The target is a META domain-containing protein from an unclassified Gilvimarinus.

Target sequence: MYRGIVFLACFILASCQLMDSGSTSDAGHTEADLAVLIAGTWQLESVGGNTVNPDLQAHLAFNSPSKLAGNSGCNQFVGRYSIDGNVLQIADNLATTRKMCLPGIMQIEQRLLQALQGQWRVEVVNDQLVFIDEHGKPQLQARKVIE

Starting minibinder: DEEELELARDNIDEAIEIAEDFIEYFAPGAPYTITIEEVEEEDGRRKARIRIRLRPGRNGRPAFQVNRRRQ

In silico complex, binder last:
């Protein structure tokens, strides 16, 4: 009874053919507009390397095609955005309320407002939104609010 | 409840749009009065800021008031 050598060759071929979907991310993602992917409300999870307490209910919302709004955990804000490819541009017209909160909350607000200016490479993977700087470092992370 | 927004820009038309965006998101359908003021920076260099005051209205007609410093 002779067995067992044929197993190796089948594994190698099967692995290569199962990776034919490797181009789906480019083709499928190119068809999906970033504006559609970021639309809606996103609960802030981290900003500037700081974890955000979910009880603050800090969030940002992208209301297509150009309106940005949200809450920093302390103050409300509104502004405008535009998208070019996978790059998000925040307009320099962001307006905020001016309430005073505890120092730790104000620190989160300051970091969020710093992230809500200029331009960012943006990625959406499943229900997570990430702003990525020019060095590839994430500077903001948020999770889609599912009602 | 009065809300006050600060915008570091000197464009009145843009300030009106931003104020309307604020009301649309945070108080949709509520009557409001919008007052827009230009303010001068303290350091003496003219960098106009726009302060936006949003007051709850009641009588069904929105009112706009623009206060600006002329120079």
């Amino acid at each position: 009874m002779y067995r067992g050598i044929v197993f190796l060759a089948c594994f190698i071929l099967a692995s290569c053919q199962l990776m034919d979907s490797g181009s789906t991310s480019d083709a499928g993602h190119t068809e999906a507009d970033l504006a559609v992917l970021i639309a809606g409300t996103w609960q802030l999870e981290s900003v500037g390397g700081n974890t955000v307490n979910p009880d603050l209910q800090a969030h940002l919302a992208f209301n297509s095609p150009s309106k940005l709004a949200g809450n920093s955990g302390c103050n409300q804000f509104v502004g405008r955005y535009s998208i070019d490819g996978n790059v998000l541009q925040i307009a320099d017209n962001l307006a905020t309320t001016r309430k005073m909160c505890l120092p730790g909350i104000m620190q989160i607000e300051q970091r969020l407002l710093q992230a809500l200016q200029g331009q960012w490479r943006v990625e959406v993977v499943n229900d997570q939104l990430v702003f990525i700087d020019e060095h590839g470092k994430p500077q903001l992370q948020a999770r889609k609010v599912i009602e | 409840d009065e809300e006050e927004l600060e915008l570091a820009r000197d464009n009145i038309d843009e300030a009106i749009e931003i104020a309307e965006d604020f009301i649309e998101y945070f108080a949709p359908g509520a009557p409001y009065t919008i007052t827009i003021e230009e303010v001068e920076e303290e350091d003496g260099r003219r960098k106009a800021r726009i302060r936006i005051r949003l007051r709850p209205g009641r009588n069904g007609r929105p009112a706009f008031q623009v206060n600006r410093r002329r120079q």

All the structures and binding outcomes here are computed predictions, and none has been measured.

## Candidate 1: L7N, E17N, F26Q

The binder's Leu7 rests on the target's Asn93 and Ala95, Glu17 forms a salt bridge with target Arg80, and Phe26 lies against target Gly70 and Gln76. Do L7N, E17N and F26Q raise predicted binding?

They don't; they lower it sharply, and no reliable pose emerges. Making two hydrophobic contacts polar while removing a charge pair probably costs too much.

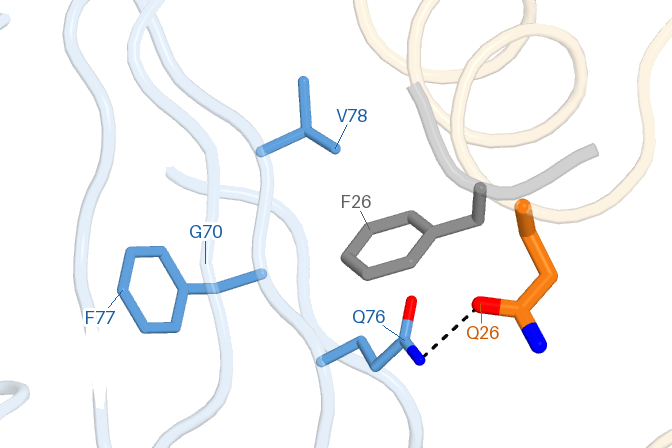
F26Q near target Gly70, Gln76 and Val78, with the old side chain gray, the new one orange and target residues blue. Here and below, any dashes link polar atoms that lie close in one sampled model; the text follows the consensus of the predictions, so the two can differ.

## Candidate 2: L5S, L7V

On the binder's first strand, Leu5 touches target Thr96 and Thr97, and Leu7 touches target Asn93 and Ala95. Would you expect L5S with L7V to destabilise the modelled complex?

Yes, it is likely much less stable, and its pose is uncertain. Both side chains shrink, and serine in particular may offer the target's loop too little nonpolar surface.

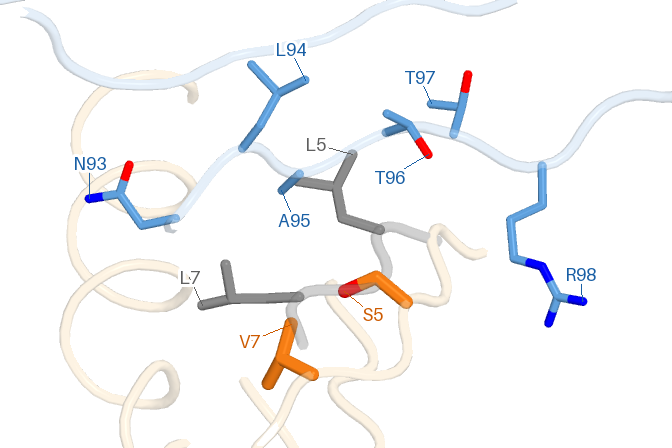
L5S and L7V laid onto the earlier pose, beside target Asn93 through Arg98.

## Candidate 3: L7T, E14N, D21H

Binder Leu7 contacts target Asn93 and Ala95. In the helix, Glu14 hydrogen-bonds to target Asn93, and Asp21 pairs with target Lys67 and Arg80. Does the L7T, E14N, D21H variant weaken or strengthen the predicted association?

It weakens it greatly, leaving no dependable pose. Losing an acid between two positive residues is a plausible cause, though the other mutations may contribute.

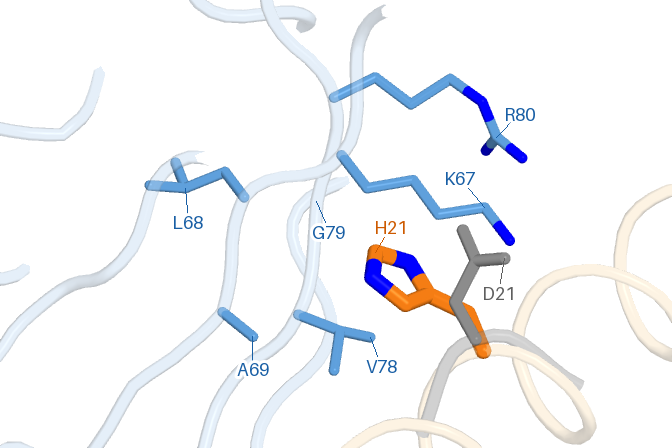
D21H near target Lys67, Val78 and Arg80.

## Candidate 4: A8K, I18Y

Binder Ala8 has no lasting contact, and Ile18, in the helix, touches target Gly79. Are A8K and I18Y a help, a hindrance or neither for predicted binding?

A help, and this becomes the running best. Tyr18 spreads across the target's Val78, Gly79, Arg80, Asn93 and Ala95 and hydrogen-bonds to the Asn93 backbone. Lys8 bonds to Asn93 through its own backbone. Glycine leaves room that a broad ring plausibly fills, but the two mutations share the credit.

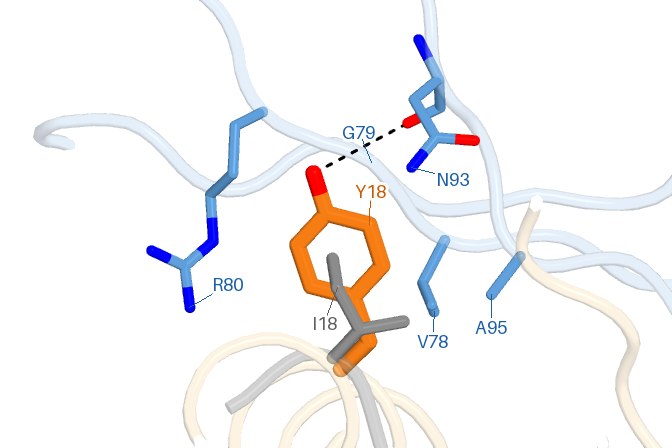
I18Y with target Val78, Gly79, Arg80, Asn93 and Ala95.

## Candidate 5: E3A, L7A, F26L

Binder Glu3 grazes target Gln76, Thr97 and Lys99, Leu7 sits on target Asn93 and Ala95, and Phe26 covers target Gly70 and Gln76. Do E3A, L7A and F26L help or hurt in the prediction?

They hurt badly, and the binder has no clear placement. Alanine may be too small at position 7, and leucine may cover a glycine less well than a flat ring does.

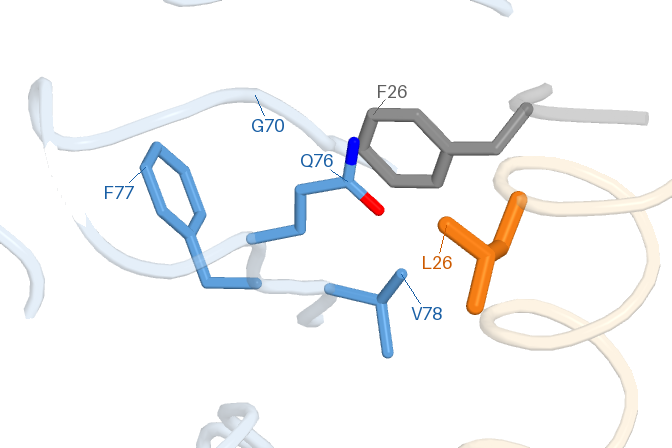
F26L beside target Gly70, Gln76 and Val78.

## Candidate 6: L7K, K8H, R49D

Binder Leu7 and the Lys8 backbone both meet target Asn93, with Leu7 also on Ala95. Binder Arg49 sits near a like charge, target Arg98. Do L7K, K8H and R49D make the modelled binder less effective?

Yes, far less. It adopts a different pose, in which none of the new residues holds a steady contact. Any relief of repulsion is probably outweighed by putting a charge at hydrophobic position 7.

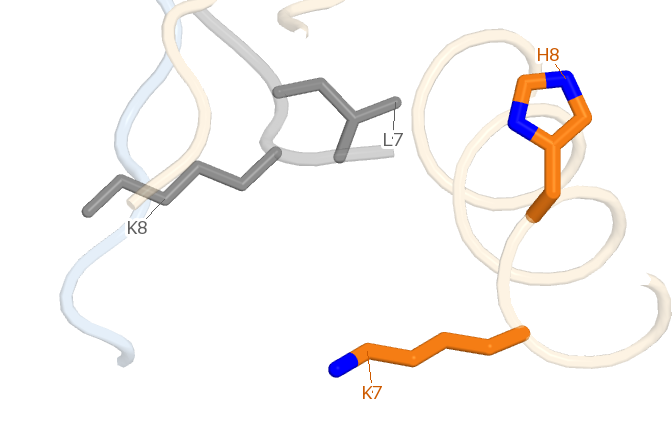
L7K and K8H, with the old binder laid onto the new pose and no target residues drawn.

## Candidate 7: D1G, E4I, L7V

Binder Asp1 makes no regular contact, Glu4 brushes target Thr96 through Arg98, and Leu7 leans on target Asn93 and Ala95. Do D1G, E4I and L7V raise predicted binding?

They do, and all three carry into the running best. Val7 keeps the Ala95 contact, while Gly1 stays free and Ile4 remains peripheral. Binder Arg9 gains a hydrogen bond to the target's Asp92 backbone as Tyr18 loses its bond to Asn93. The contacts give no clear explanation, though valine and isoleucine both favor strands and may steady this one. Valine's success here casts suspicion on L5S in candidate 2.

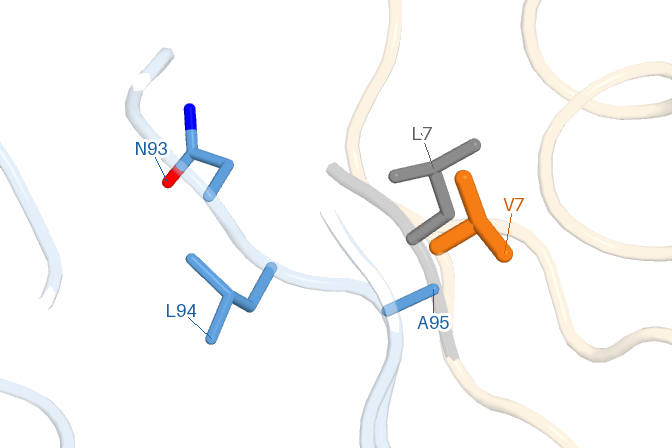
L7V next to target Asn93, Leu94 and Ala95.

## Candidate 8: L5S, R9Y, D21Q

Binder Leu5 now rests on target Ala95 and Thr96, Arg9 pairs with target Asp92, and Asp21 bridges target Lys67 and Arg80. Would you expect L5S, R9Y and D21Q to destabilise the modelled complex?

Yes, likely severely. The pose shifts, Ser5 and Tyr9 only skim the target, and binder Glu6 loses its hold on target Thr96 and Arg98. Gln21 hydrogen-bonds to target Arg80 and the Leu68 and Gly79 backbones, but cannot form salt bridges. This second setback with Ser5 suggests that leucine helps seat the strand.

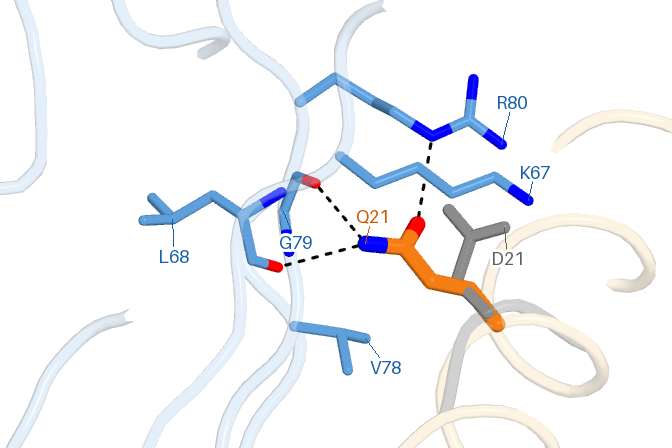
D21Q among target Lys67, Leu68, Val78, Gly79 and Arg80.

## Candidate 9: E6W, Y25Q, R45N

Binder Glu6 pairs backbone to backbone with target Thr96 and forms a salt bridge with Arg98. Binder Tyr25 hydrogen-bonds to target His59 and covers Ala61 and Ala69, while Arg45 grazes target Asp92 and Asn93. Do E6W, Y25Q and R45N weaken or strengthen the predicted association?

They weaken it. Trp6 keeps the backbone bond and lies against Arg98, without the charge pair. Gln25 bonds to target Asn63 but gives up His59 and Ala61, and Asn45 makes no steady contact. The lost salt bridge and lost ring are both plausible causes.

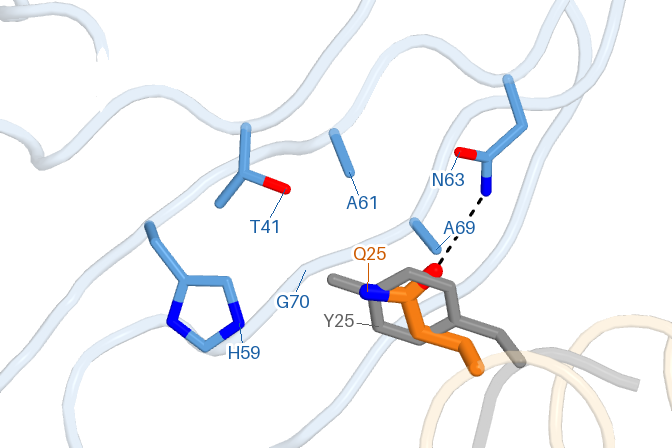
Y25Q near target His59, Ala61, Asn63 and Ala69.

## Candidate 10: E3Y, E17H, R45S

In the running best, binder Glu3 only brushes target Gln76 and Thr97, Glu17 target Arg80, and Arg45 target Asp92 and Asn93. What is your verdict on E3Y, E17H and R45S for predicted binding: help, hindrance or neither?

Neither, really, so the running best stands. Tyr3 and His17 remain marginal and Ser45 has no stable contact, which suggests these edge positions contribute little.

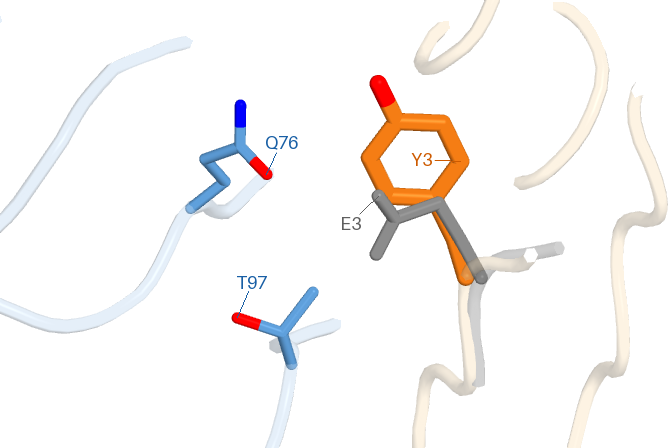
E3Y near target Gln76 and Thr97.

## Candidate 11: E6R, F22Y, R45V

Binder Glu6 pairs with target Arg98, Phe22 nestles against target Gln76, Val78 and Thr97, and Arg45 skims target Asp92 and Asn93. Do E6R, F22Y and R45V help or hurt predicted binding?

They hurt a great deal. Arg6 keeps the backbone bond to target Thr96 but puts a positive charge beside Arg98. Tyr22 gains a hydrogen bond to Gln76 and loses Thr97, and Val45 stays clear. Turning attraction into repulsion is the likeliest culprit.

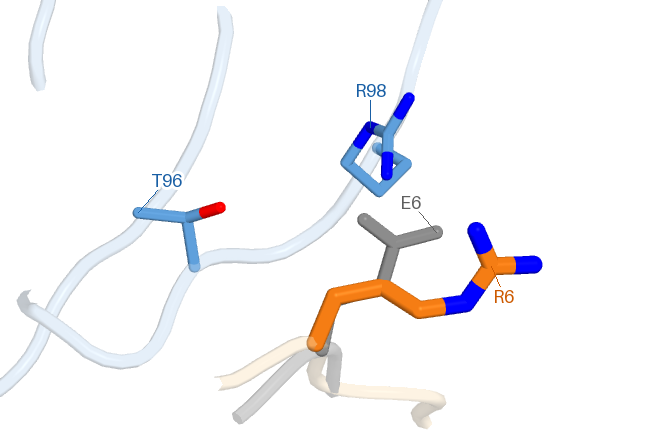
E6R with target Thr96 and Arg98.

## Candidate 12: L5F, E6K, Y18F

Binder Leu5 contacts target Ala95 and Thr96, Glu6 holds target Thr96 and Arg98, and Tyr18 spans target Val78 through Arg80 and Ala95. Do L5F, E6K and Y18F leave the modelled binder less effective?

Yes, much less, with no trustworthy pose. Another positive charge at position 6 may be enough to explain it, so the bulkier Phe5 and the missing hydroxyl at position 18 cannot be judged separately.

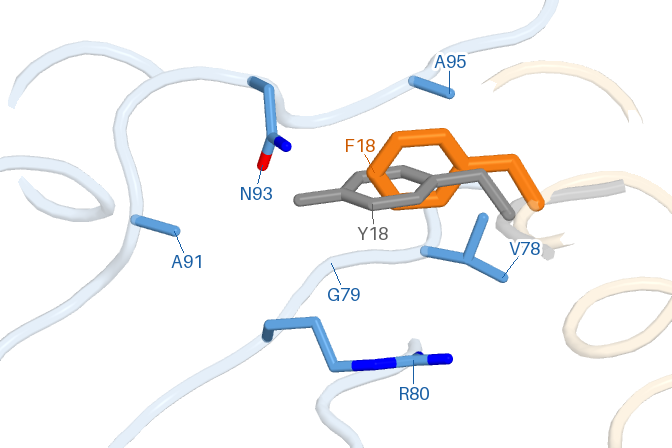
Y18F near target Val78, Gly79, Arg80, Asn93 and Ala95.

## Candidate 13: I4E, V7L, K8A

Binder Ile4 brushes target Thr96 through Arg98, Val7 touches target Ala95, and Lys8 rests on target Asn93. Do I4E, V7L and K8A, all returns to starting residues, raise predicted binding?

They don't; they lower it. Glu4 and Leu7 touch what their predecessors did, but Ala8 hardly reaches Asn93, and binder Arg9 loses its salt bridge. Even with Tyr18 present, the newer strand residues appear to matter as a group.

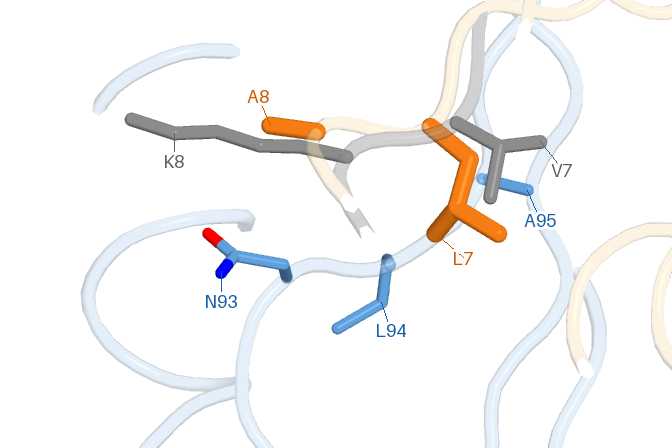
V7L and K8A beside target Asn93, Leu94 and Ala95.

## Candidate 14: R9A, I34L, E38V

Binder Arg9, in a loop, makes a salt bridge and a hydrogen bond with target Asp92. Ile34 and Glu38, on the binder's second strand, have no steady contacts. Would you expect R9A, I34L and E38V to destabilise the modelled complex?

No, it is likely stabilised, and this becomes the running best. None of the new residues holds the target, but Tyr18 and the Lys8 backbone both hydrogen-bond to target Asn93 again. The binder may settle better without Arg9, or the distant mutations may support its fold. Either way, the Asp92 salt bridge looks dispensable.

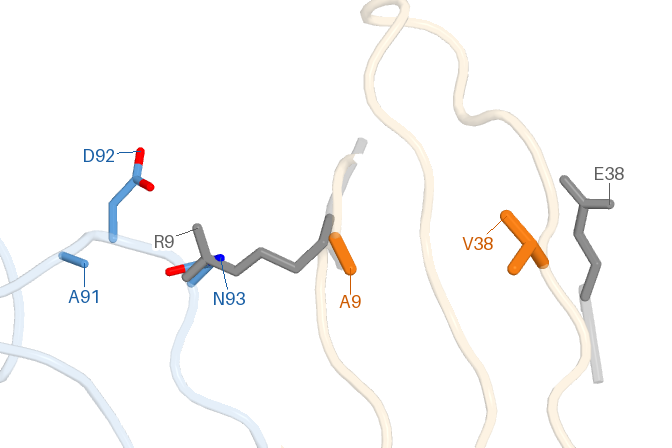
R9A and E38V, with target Ala91, Asp92 and Asn93.

## Candidate 15: E6L, E14R

Binder Glu6 holds target Thr96 and Arg98, and Glu14 hydrogen-bonds to target Asn93. Does the E6L, E14R variant weaken or strengthen the predicted association?

It weakens it greatly. Leu6 keeps the backbone bond and touches Arg98 without a salt bridge, while Arg14 only grazes Asn93. Every candidate replacing Glu6 fares worse, which suggests its charge matters, although it never changes alone.

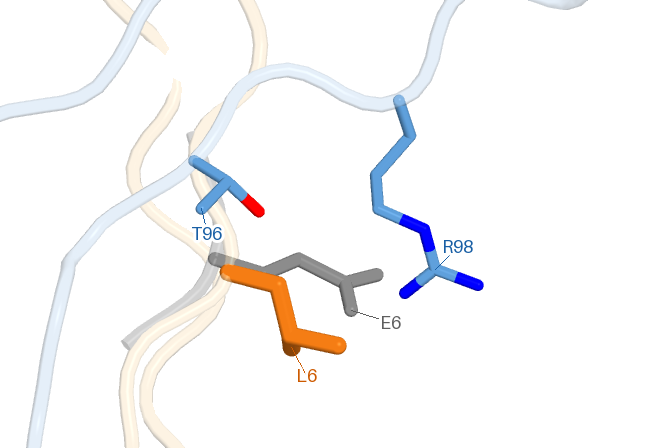
E6L beside target Thr96 and Arg98.

## Candidate 16: V7I, I12V, K47V

Binder Val7 sits on target Ala95, while Ile12 in the helix and Lys47 on the third strand have no lasting target contact. Are V7I, I12V and K47V a help, a hindrance or neither for predicted binding?

A hindrance, so the running best is unchanged. Ile7 reaches both Asn93 and Ala95 on the target, and the new valines hold nothing. The contacts don't explain the decline, which could arise within the binder's fold.

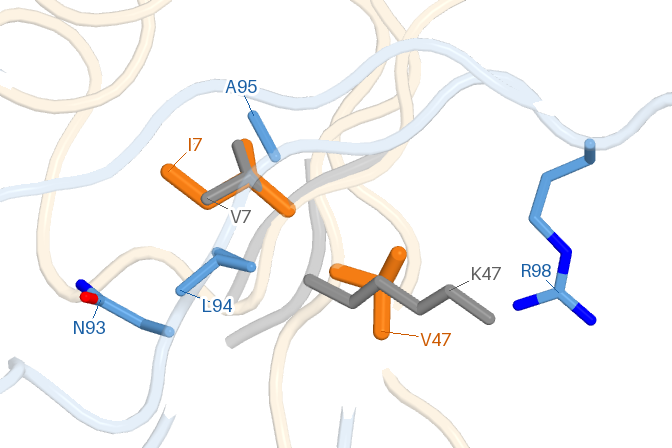
V7I and K47V, with target Asn93, Leu94, Ala95 and Arg98.

## What the predictions favor

The best design overall is candidate 14, carrying D1G, E4I, L7V, A8K, R9A, I18Y, I34L and E38V. It is predicted to bind far better than the start, with a confidently modelled interface.

Final sequence: GEEILEVKADNIDEAIEYAEDFIEYFAPGAPYTLTIEVVEEEDGRRKARIRIRLRPGRNGRPAFQVNRRRQ

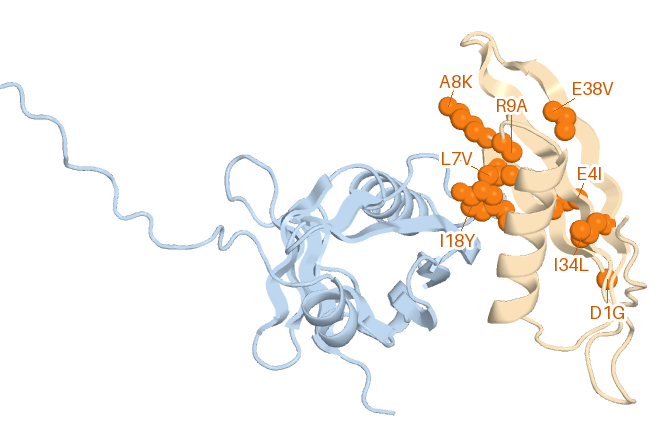
The whole final complex, with the target pale blue, the binder pale orange and side chains that differ from the start as orange spheres.

Along the target's Asn93 to Arg98 loop, the predictions favor a binder strand with hydrophobic Leu5 and compact Val7 against Ala95. Between them, acidic Glu6 pairs with target Arg98 and bonds through its backbone to Thr96. Target Asn93 takes hydrogen bonds from binder Glu14, Tyr18 and the Lys8 backbone.

Across the target's strands, they favor a helix bearing aromatic rings: Tyr18 over target Gly79, Phe22 on Gln76 and Val78, Tyr25 at His59, Ala61 and Ala69, and Phe26 over Gly70. Binder Asp21 meets target Lys67 and Arg80, flanked by Glu24 and the apparently more replaceable Glu17.

Because the mutations come in groups, each single-position preference is an inference. The predictions argue against losing the acids at binder positions 6 and 21, placing serine at 5, putting polar or very small residues at 7, and removing the rings at 25 and 26.